Ranking minibinder variants against a 4-fold beta flower protein

The binder covers an exposed strand of the 4-fold beta flower protein from Paraburkholderia, along with neighbouring strands and loops that present tyrosines, arginines and a tryptophan.

Target sequence: MDRLWTCGGRSLGYRDGDDLWTHDGRHVGRFVGNEVFDRNGRYLGEMMGTSRLVTSQKKIGLVRDGFVPRASRPITTTRYDYSAYPMDDGFEDFPAPENIGG

Starting binder, 86 residues: GKTVEEFKERVKKVMEENGAKLEKAEVTDKEIILVVRLSDETTLTAHKDPAEDYARIHASKIKMDERYDKIALILADLLDEYLASQ

This is the structural model for those sequences.
């Protein structure tokens, strides 16, 4: 399992295979390559480096097949917030975990 | 569980294996502060209150660098390992 942060440094959760899990155990996304899509198949964002997620503004609105979320998991990791990175023009930060899956 | 001295030595060894240097370790039952030097210009500071499920790791300079992120993740894992041993 690989811990992930938003570009702004918020503790997001982890990648397990091709699945994005929040730190509070919700299955909120699926990776297709470096891109992440929510349960309805809507683009959420993409990997920036090996440990950050960011959202490309030009890709907002991309759609793929959705998925049925797996059952919630127990909380398994400590929340560790990290330093923010600046983002290039055309990008915005990945949604905070409380704003995903709703 | 693991003593404070065993923890500090483990952090020192693992940081050295990753090309970093542990410069400061304050480990009490009220807070843990670790400062790790990544380069002449950059340190990581981890701050954890053992009674909380939240911590912060802060880099002294903002830089997009996979080695820095990797070391931050290793440091988070070492903190979890120590706290789980208590």
């Amino acid at each position: 399992m690989d811990r992930l942060w938003t570009c702004g440094g918020r503790s997001l959760g982890y990648r397990d295979g091709d699945d994005l899990w929040t730190h509070d155990g919700r299955h909120v996304g699926r990776f297709v390559g470096n891109e992440v899509f929510d349960r309805n198949g809507r683009y959420l964002g993409e990997m920036m480096g090996t440990s950050r997620l960011v959202t490309s503004q030009k890709k907002i609105g991309l759609v793929r097949d959705g998925f049925v979320p797996r059952a919630s998991r127990p909380i398994t990791t400590t929340r560790y917030d990290y330093s923010a990175y600046p983002m290039d023009d055309g990008f915005e930060d990945f949604p905070a975990p409380e704003n995903i899956g709703g | 569980g693991k003593t404070v001295e065993e923890f500090k030595e483990r952090v020192k060894k693992v940081m050295e294996e990753n090309g970093a240097k542990l410069e400061k370790a304050e480990v009490t039952d009220k807070e843990i502060i670790l400062v790790v030097r990544l380069s002449d210009e950059t340190t990581l500071t981890a701050h954890k209150d053992p009674a909380e499920d939240y911590a912060r790791i802060h880099a002294s300079k903002i830089k997009m660098d996979e080695r820095y992120d990797k070391i931050a993740l290793i440091l988070a894992d070492l903190l979890d390992e120590y706290l789980a041993s208590q």

Target residues are always labelled as such, and all others are the binder's. Binder strand 4 pairs with the backbone of target R79, D81 and S83. The following loop meets target M48 and Y85, and helix 2 lies across target R3, W5, Y80 and Y82. All structures and outcomes here are computed, and none was measured in a laboratory. Each variant is made from the best design so far, the incumbent, and compared with it.

1. Problem: What do E66→D and D80→E do in helix 2? Solution: The variant ranks higher and becomes the incumbent. The shorter D66 stays against target T50 and adds a hydrogen bond to its backbone. E80 keeps the hydrogen bonds to target T78 and Y80 but gives up the salt bridge to target R3. Either substitution could supply the gain.

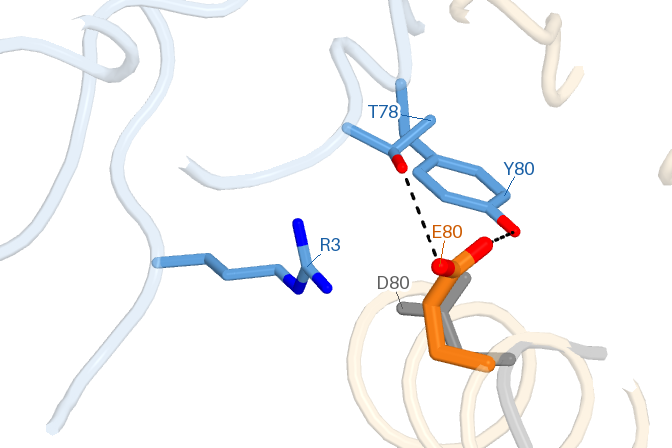
D80→E beside target R3, T78 and Y80, with the old side chain gray, the new one orange and target residues blue. These views use one predicted model apiece and draw its polar contacts as dashes; the discussion ignores those that don't recur across predictions.

2. Problem: How do A59→T in strand 4 and L73→F in helix 2 fare? Solution: The modelled interaction gets weaker. T59 adds a hydrogen bond to target S83, but F73 loses leucine's contact with target W5, and A72 also leaves that tryptophan. The phenyl ring may fit poorly, though its effect is not isolated.

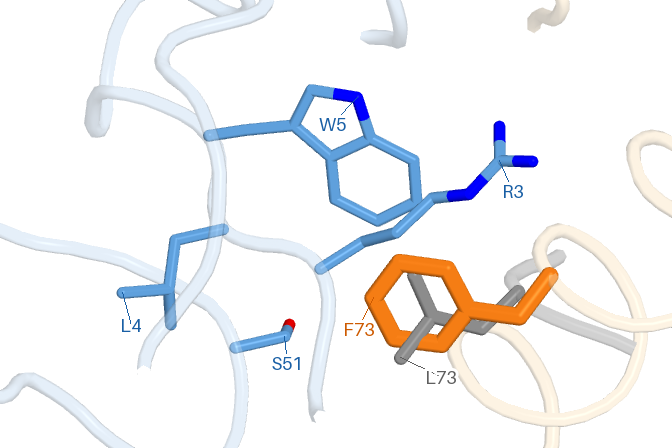
L73→F among target R3, W5 and S51.

3. Problem: What follows from R56→L in strand 4? Solution: It is predicted to impair binding. Arginine only grazes target D81, whereas leucine rests against it. Removing a positive charge near this acid may cost more than the packing returns.

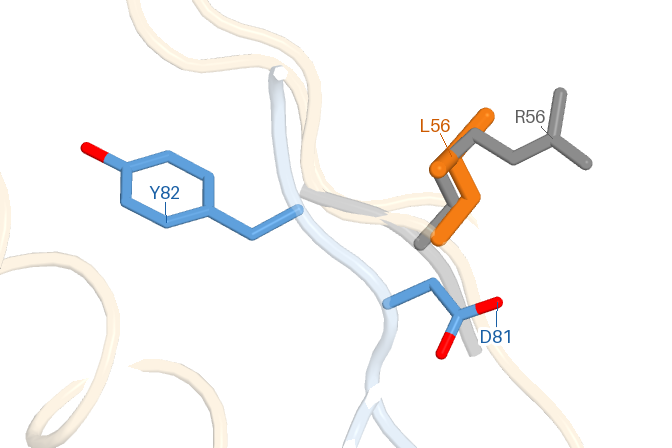
R56→L near target D81 and Y82.

4. Problem: Where does Y54→D, on the same strand, rank? Solution: It ranks lower. Tyrosine lies against target R79 and D81 and hydrogen-bonds to the latter. Aspartate forms a salt bridge with target R79 but abandons target D81, suggesting that spanning both is worth more.

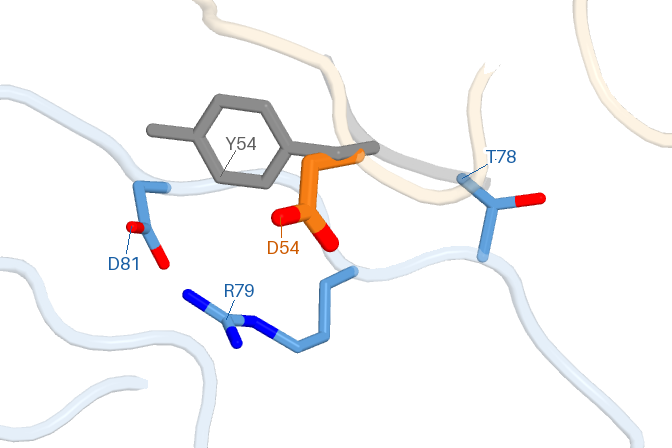
Y54→D with target T78, R79 and D81.

5. Problem: What about Y54→R, with D66→N and K70→M in helix 2? Solution: The modelled interaction weakens. R54 pairs with target D81 but brings its positive charge close to target R10 and R79. N66 preserves the contacts with target T50, and neither residue at 70 steadily touches the target, so repulsion at 54 is a plausible cause.

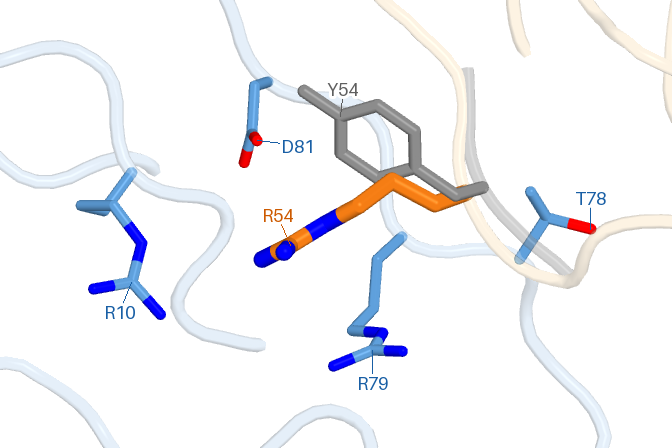
Y54→R amid target R10, R79 and D81.

6. Problem: How does L73→H compare? Solution: It is predicted to improve binding and is carried forward. Histidine leaves target R3, stays on target W5, and adds packing and hydrogen bonds with target Y82. Its compact polar ring seems to suit these aromatics. Y68 also gains contacts with target Y82 and S83, although D66 releases target T50.

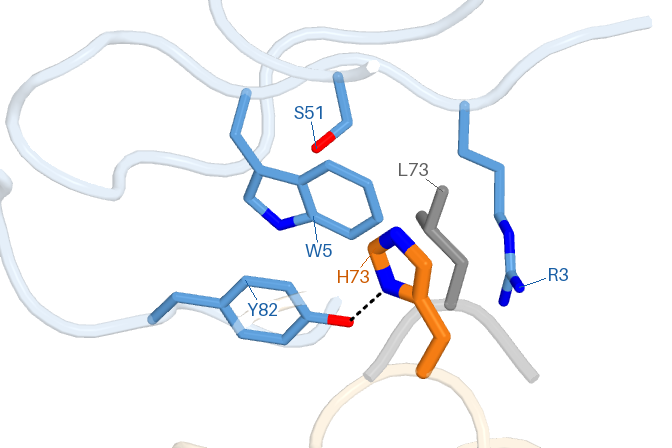
L73→H with target R3, W5 and Y82.

7. Problem: What is the effect of K2→M, near the binder's N terminus, with E80→D? Solution: The pair ranks lower. Position 2 has no lasting target contact either way. D80 regains the salt bridge to target R3, but Y68 loses its new contacts with target Y82 and S83, which may matter more.

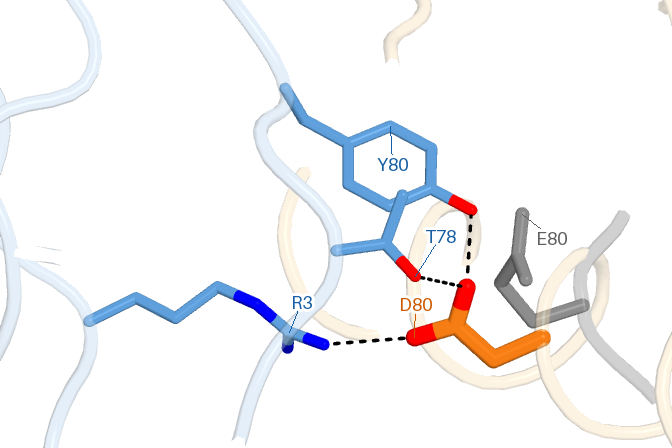
E80→D next to target R3, T78 and Y80.

8. Problem: And E80→D alone? Solution: The modelled interaction gets much weaker. Aspartate bonds to target R3 and T78 but loses glutamate's packing and hydrogen bond with target Y80, and the same Y68 contacts disappear. This incumbent appears to depend on the longer acid.

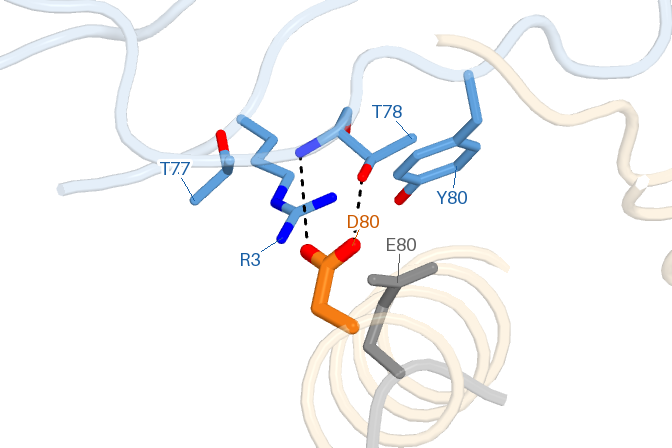
E80→D with target R3, T77, T78 and Y80.

9. Problem: What happens when R56→L and H73→S accompany the loop substitution M64→W? Solution: The variant ranks higher, and all three pass into the incumbent. The broad W64 ring keeps methionine's contacts with target M48 and Y85 and also reaches target G49, while D66 again bonds to target T50. L56 lies against target D81. S73 retains target W5 but loses target Y82, and the contacts Y68 gained with histidine go. Since R56→L alone ranked lower, the gain probably comes from the other substitutions or the combination.

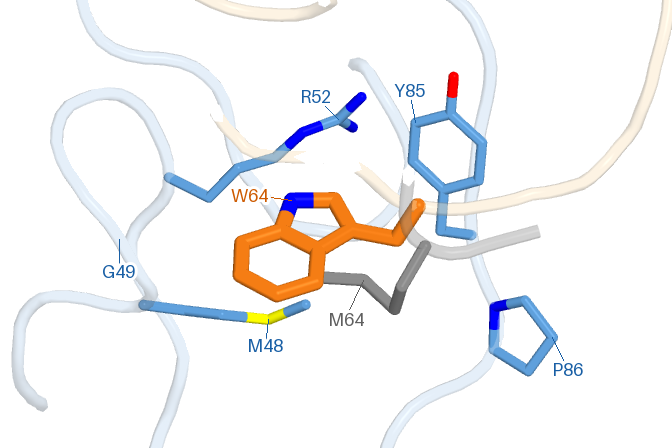
M64→W among target M48, G49 and Y85.

10. Problem: How do W64→M, A76→I and E80→D perform together? Solution: They are predicted to impair binding. In helix 2, I76 reaches target W5 while S73 loses it. M64 no longer touches target G49, and D80 lacks the hydrogen bond to target T78. The cost cannot be assigned to one substitution.

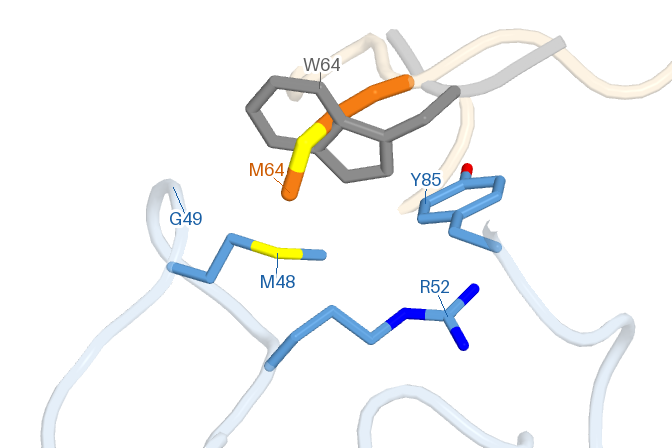
W64→M beside target M48, G49 and Y85.

11. Problem: What does S73→Y do? Solution: It ranks far lower. Tyrosine keeps target W5, adds packing against target R3 and hydrogen-bonds to target D2. However, D77 loses its bond to the backbone of target M1, and D69 its packing against target R52. A large ring here may displace helix 2, which would also fit the phenylalanine variant.

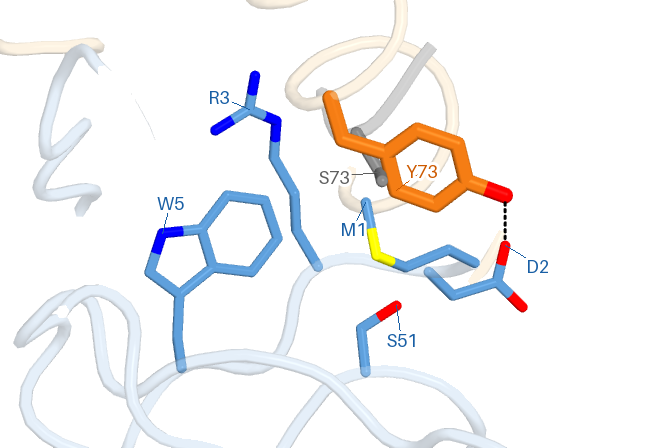
S73→Y near target M1, D2, R3 and W5.

12. Problem: How does E80→D fare alone on the present incumbent? Solution: The ranking is about unchanged. Aspartate trades the hydrogen bond to target T78 for a salt bridge to target R3 while holding on to target Y80. The Y68 contacts lost in variants 7 and 8 are already absent, which may explain the tolerance. The incumbent keeps E80.

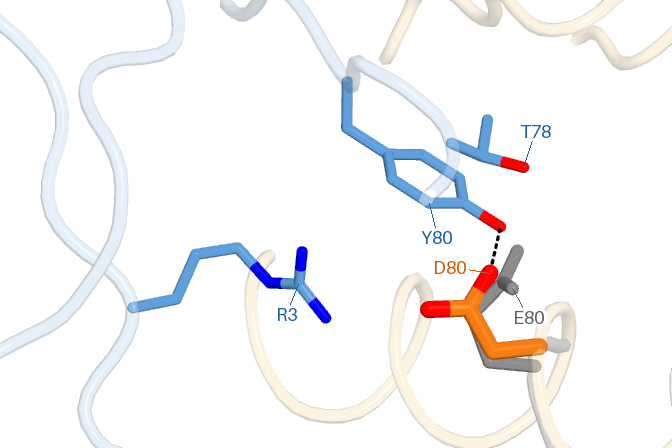
E80→D alongside target R3, T78 and Y80.

13. Problem: What comes of A72→G and L79→F in helix 2? Solution: The modelled interaction becomes far weaker. Alanine's methyl group sits against target Y82, which glycine scarcely reaches, and glycine may also loosen the helix. F79 keeps leucine's contact with target Y80, but I57 loses its own, perhaps through crowding. Either substitution could be responsible.

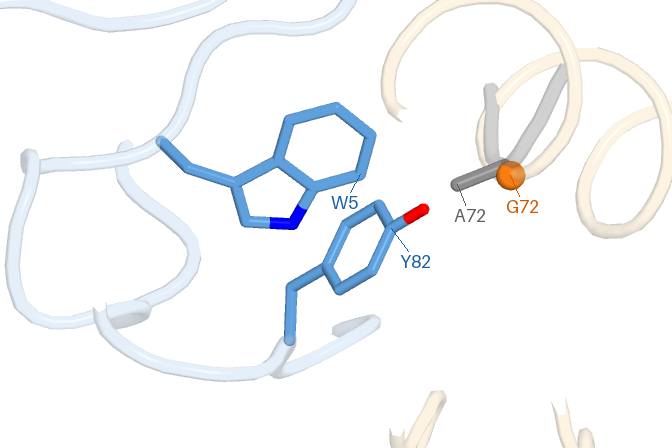
A72→G with target W5 and Y82.

14. Problem: Where do W64→M and D66→E place the design? Solution: It ranks lower. Both positions lose target G49, and E66 touches target T50 without aspartate's hydrogen bonds. D53 also drops its backbone pairing with target R79, so the cost may extend beyond the target loop.

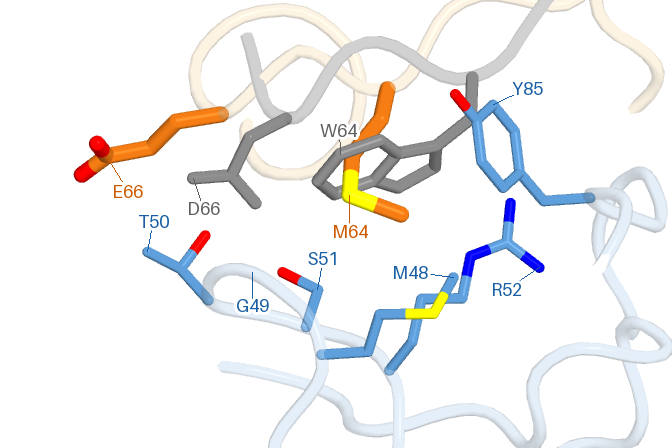
W64→M and D66→E around target M48, G49, T50 and Y85.

15. Problem: What is the result of L44→F in strand 3? Solution: It is predicted to impair binding. Phenylalanine presses against target Y82, which leucine only brushes, but D66 loses contact with target G49 and its bond to the target T50 backbone. The added bulk may shift helix 2.

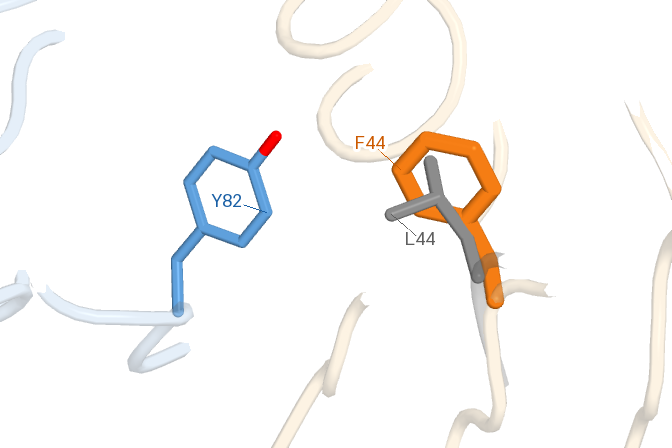
L44→F beside target Y82.

16. Problem: What does D66→E do by itself? Solution: The modelled interaction gets weaker. Glutamate still touches target G49 but loses the packing and hydrogen bonds with target T50, and W64 leaves target M48. The extra methylene probably carries the carboxylate past its partners.

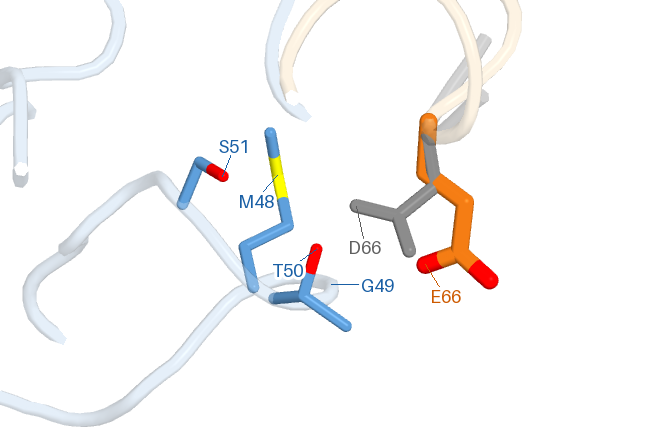
D66→E near target M48, G49 and T50.

17. Problem: How do D53→E, just before strand 4, and D69→L in helix 2 compare? Solution: The variant ranks far lower. L69 lies against target W5 and Y82 but cannot replace aspartate's salt bridge to target R52 or hydrogen bond to target Y82. Backbone pairing also frays, between E53 and target R79 and between I57 and target S83. Both substitutions may contribute.

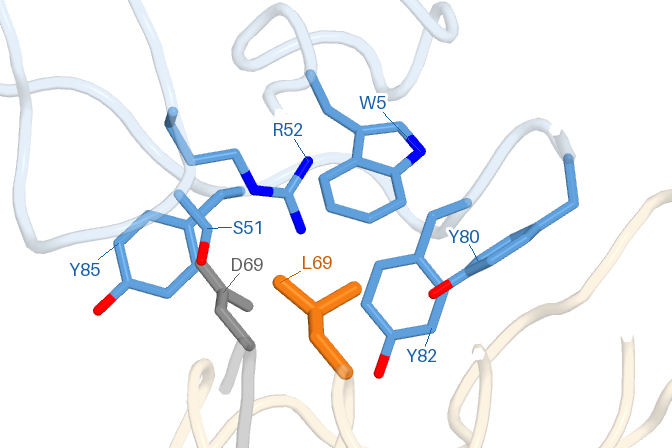
D69→L among target W5, R52, Y80 and Y82.

The best design is variant 9, which carries R56→L, M64→W, E66→D, L73→S and D80→E relative to the start. It ranks far higher than the start, and its interface is predicted with confidence.

Final sequence: GKTVEEFKERVKKVMEENGAKLEKAEVTDKEIILVVRLSDETTLTAHKDPAEDYALIHASKIKWDDRYDKIASILADLLEEYLASQ

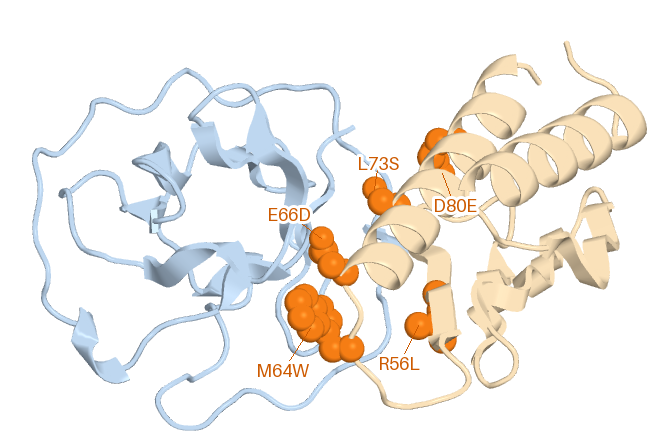
The final complex, with the target pale blue, the binder pale orange and side chains that differ from the start as orange spheres.

The predictions favor a binder whose residues 53 to 59 run along target R79 to S83, with tyrosine at 54 spanning target R79 and D81. Against target M48 to T50, they favor the short acid D66 and probably a broad aromatic at 64, although tryptophan is never tested alone. In helix 2, the preferred arrangement has D69 paired with target R52, A72 against target Y82, and a modest polar residue, serine or histidine, at 73 on target W5. Further along, D77 pairs with target R3, while L79 and E80 cover target Y80, glutamate being the more dependable acid.

The predictions disfavor a charge at 54, a longer acid at 66 and large rings at 44 or 73. On the evidence of paired substitutions only, glycine at 72 and leucine at 69 are also best avoided. An added contact is worth weighing against those it displaces elsewhere.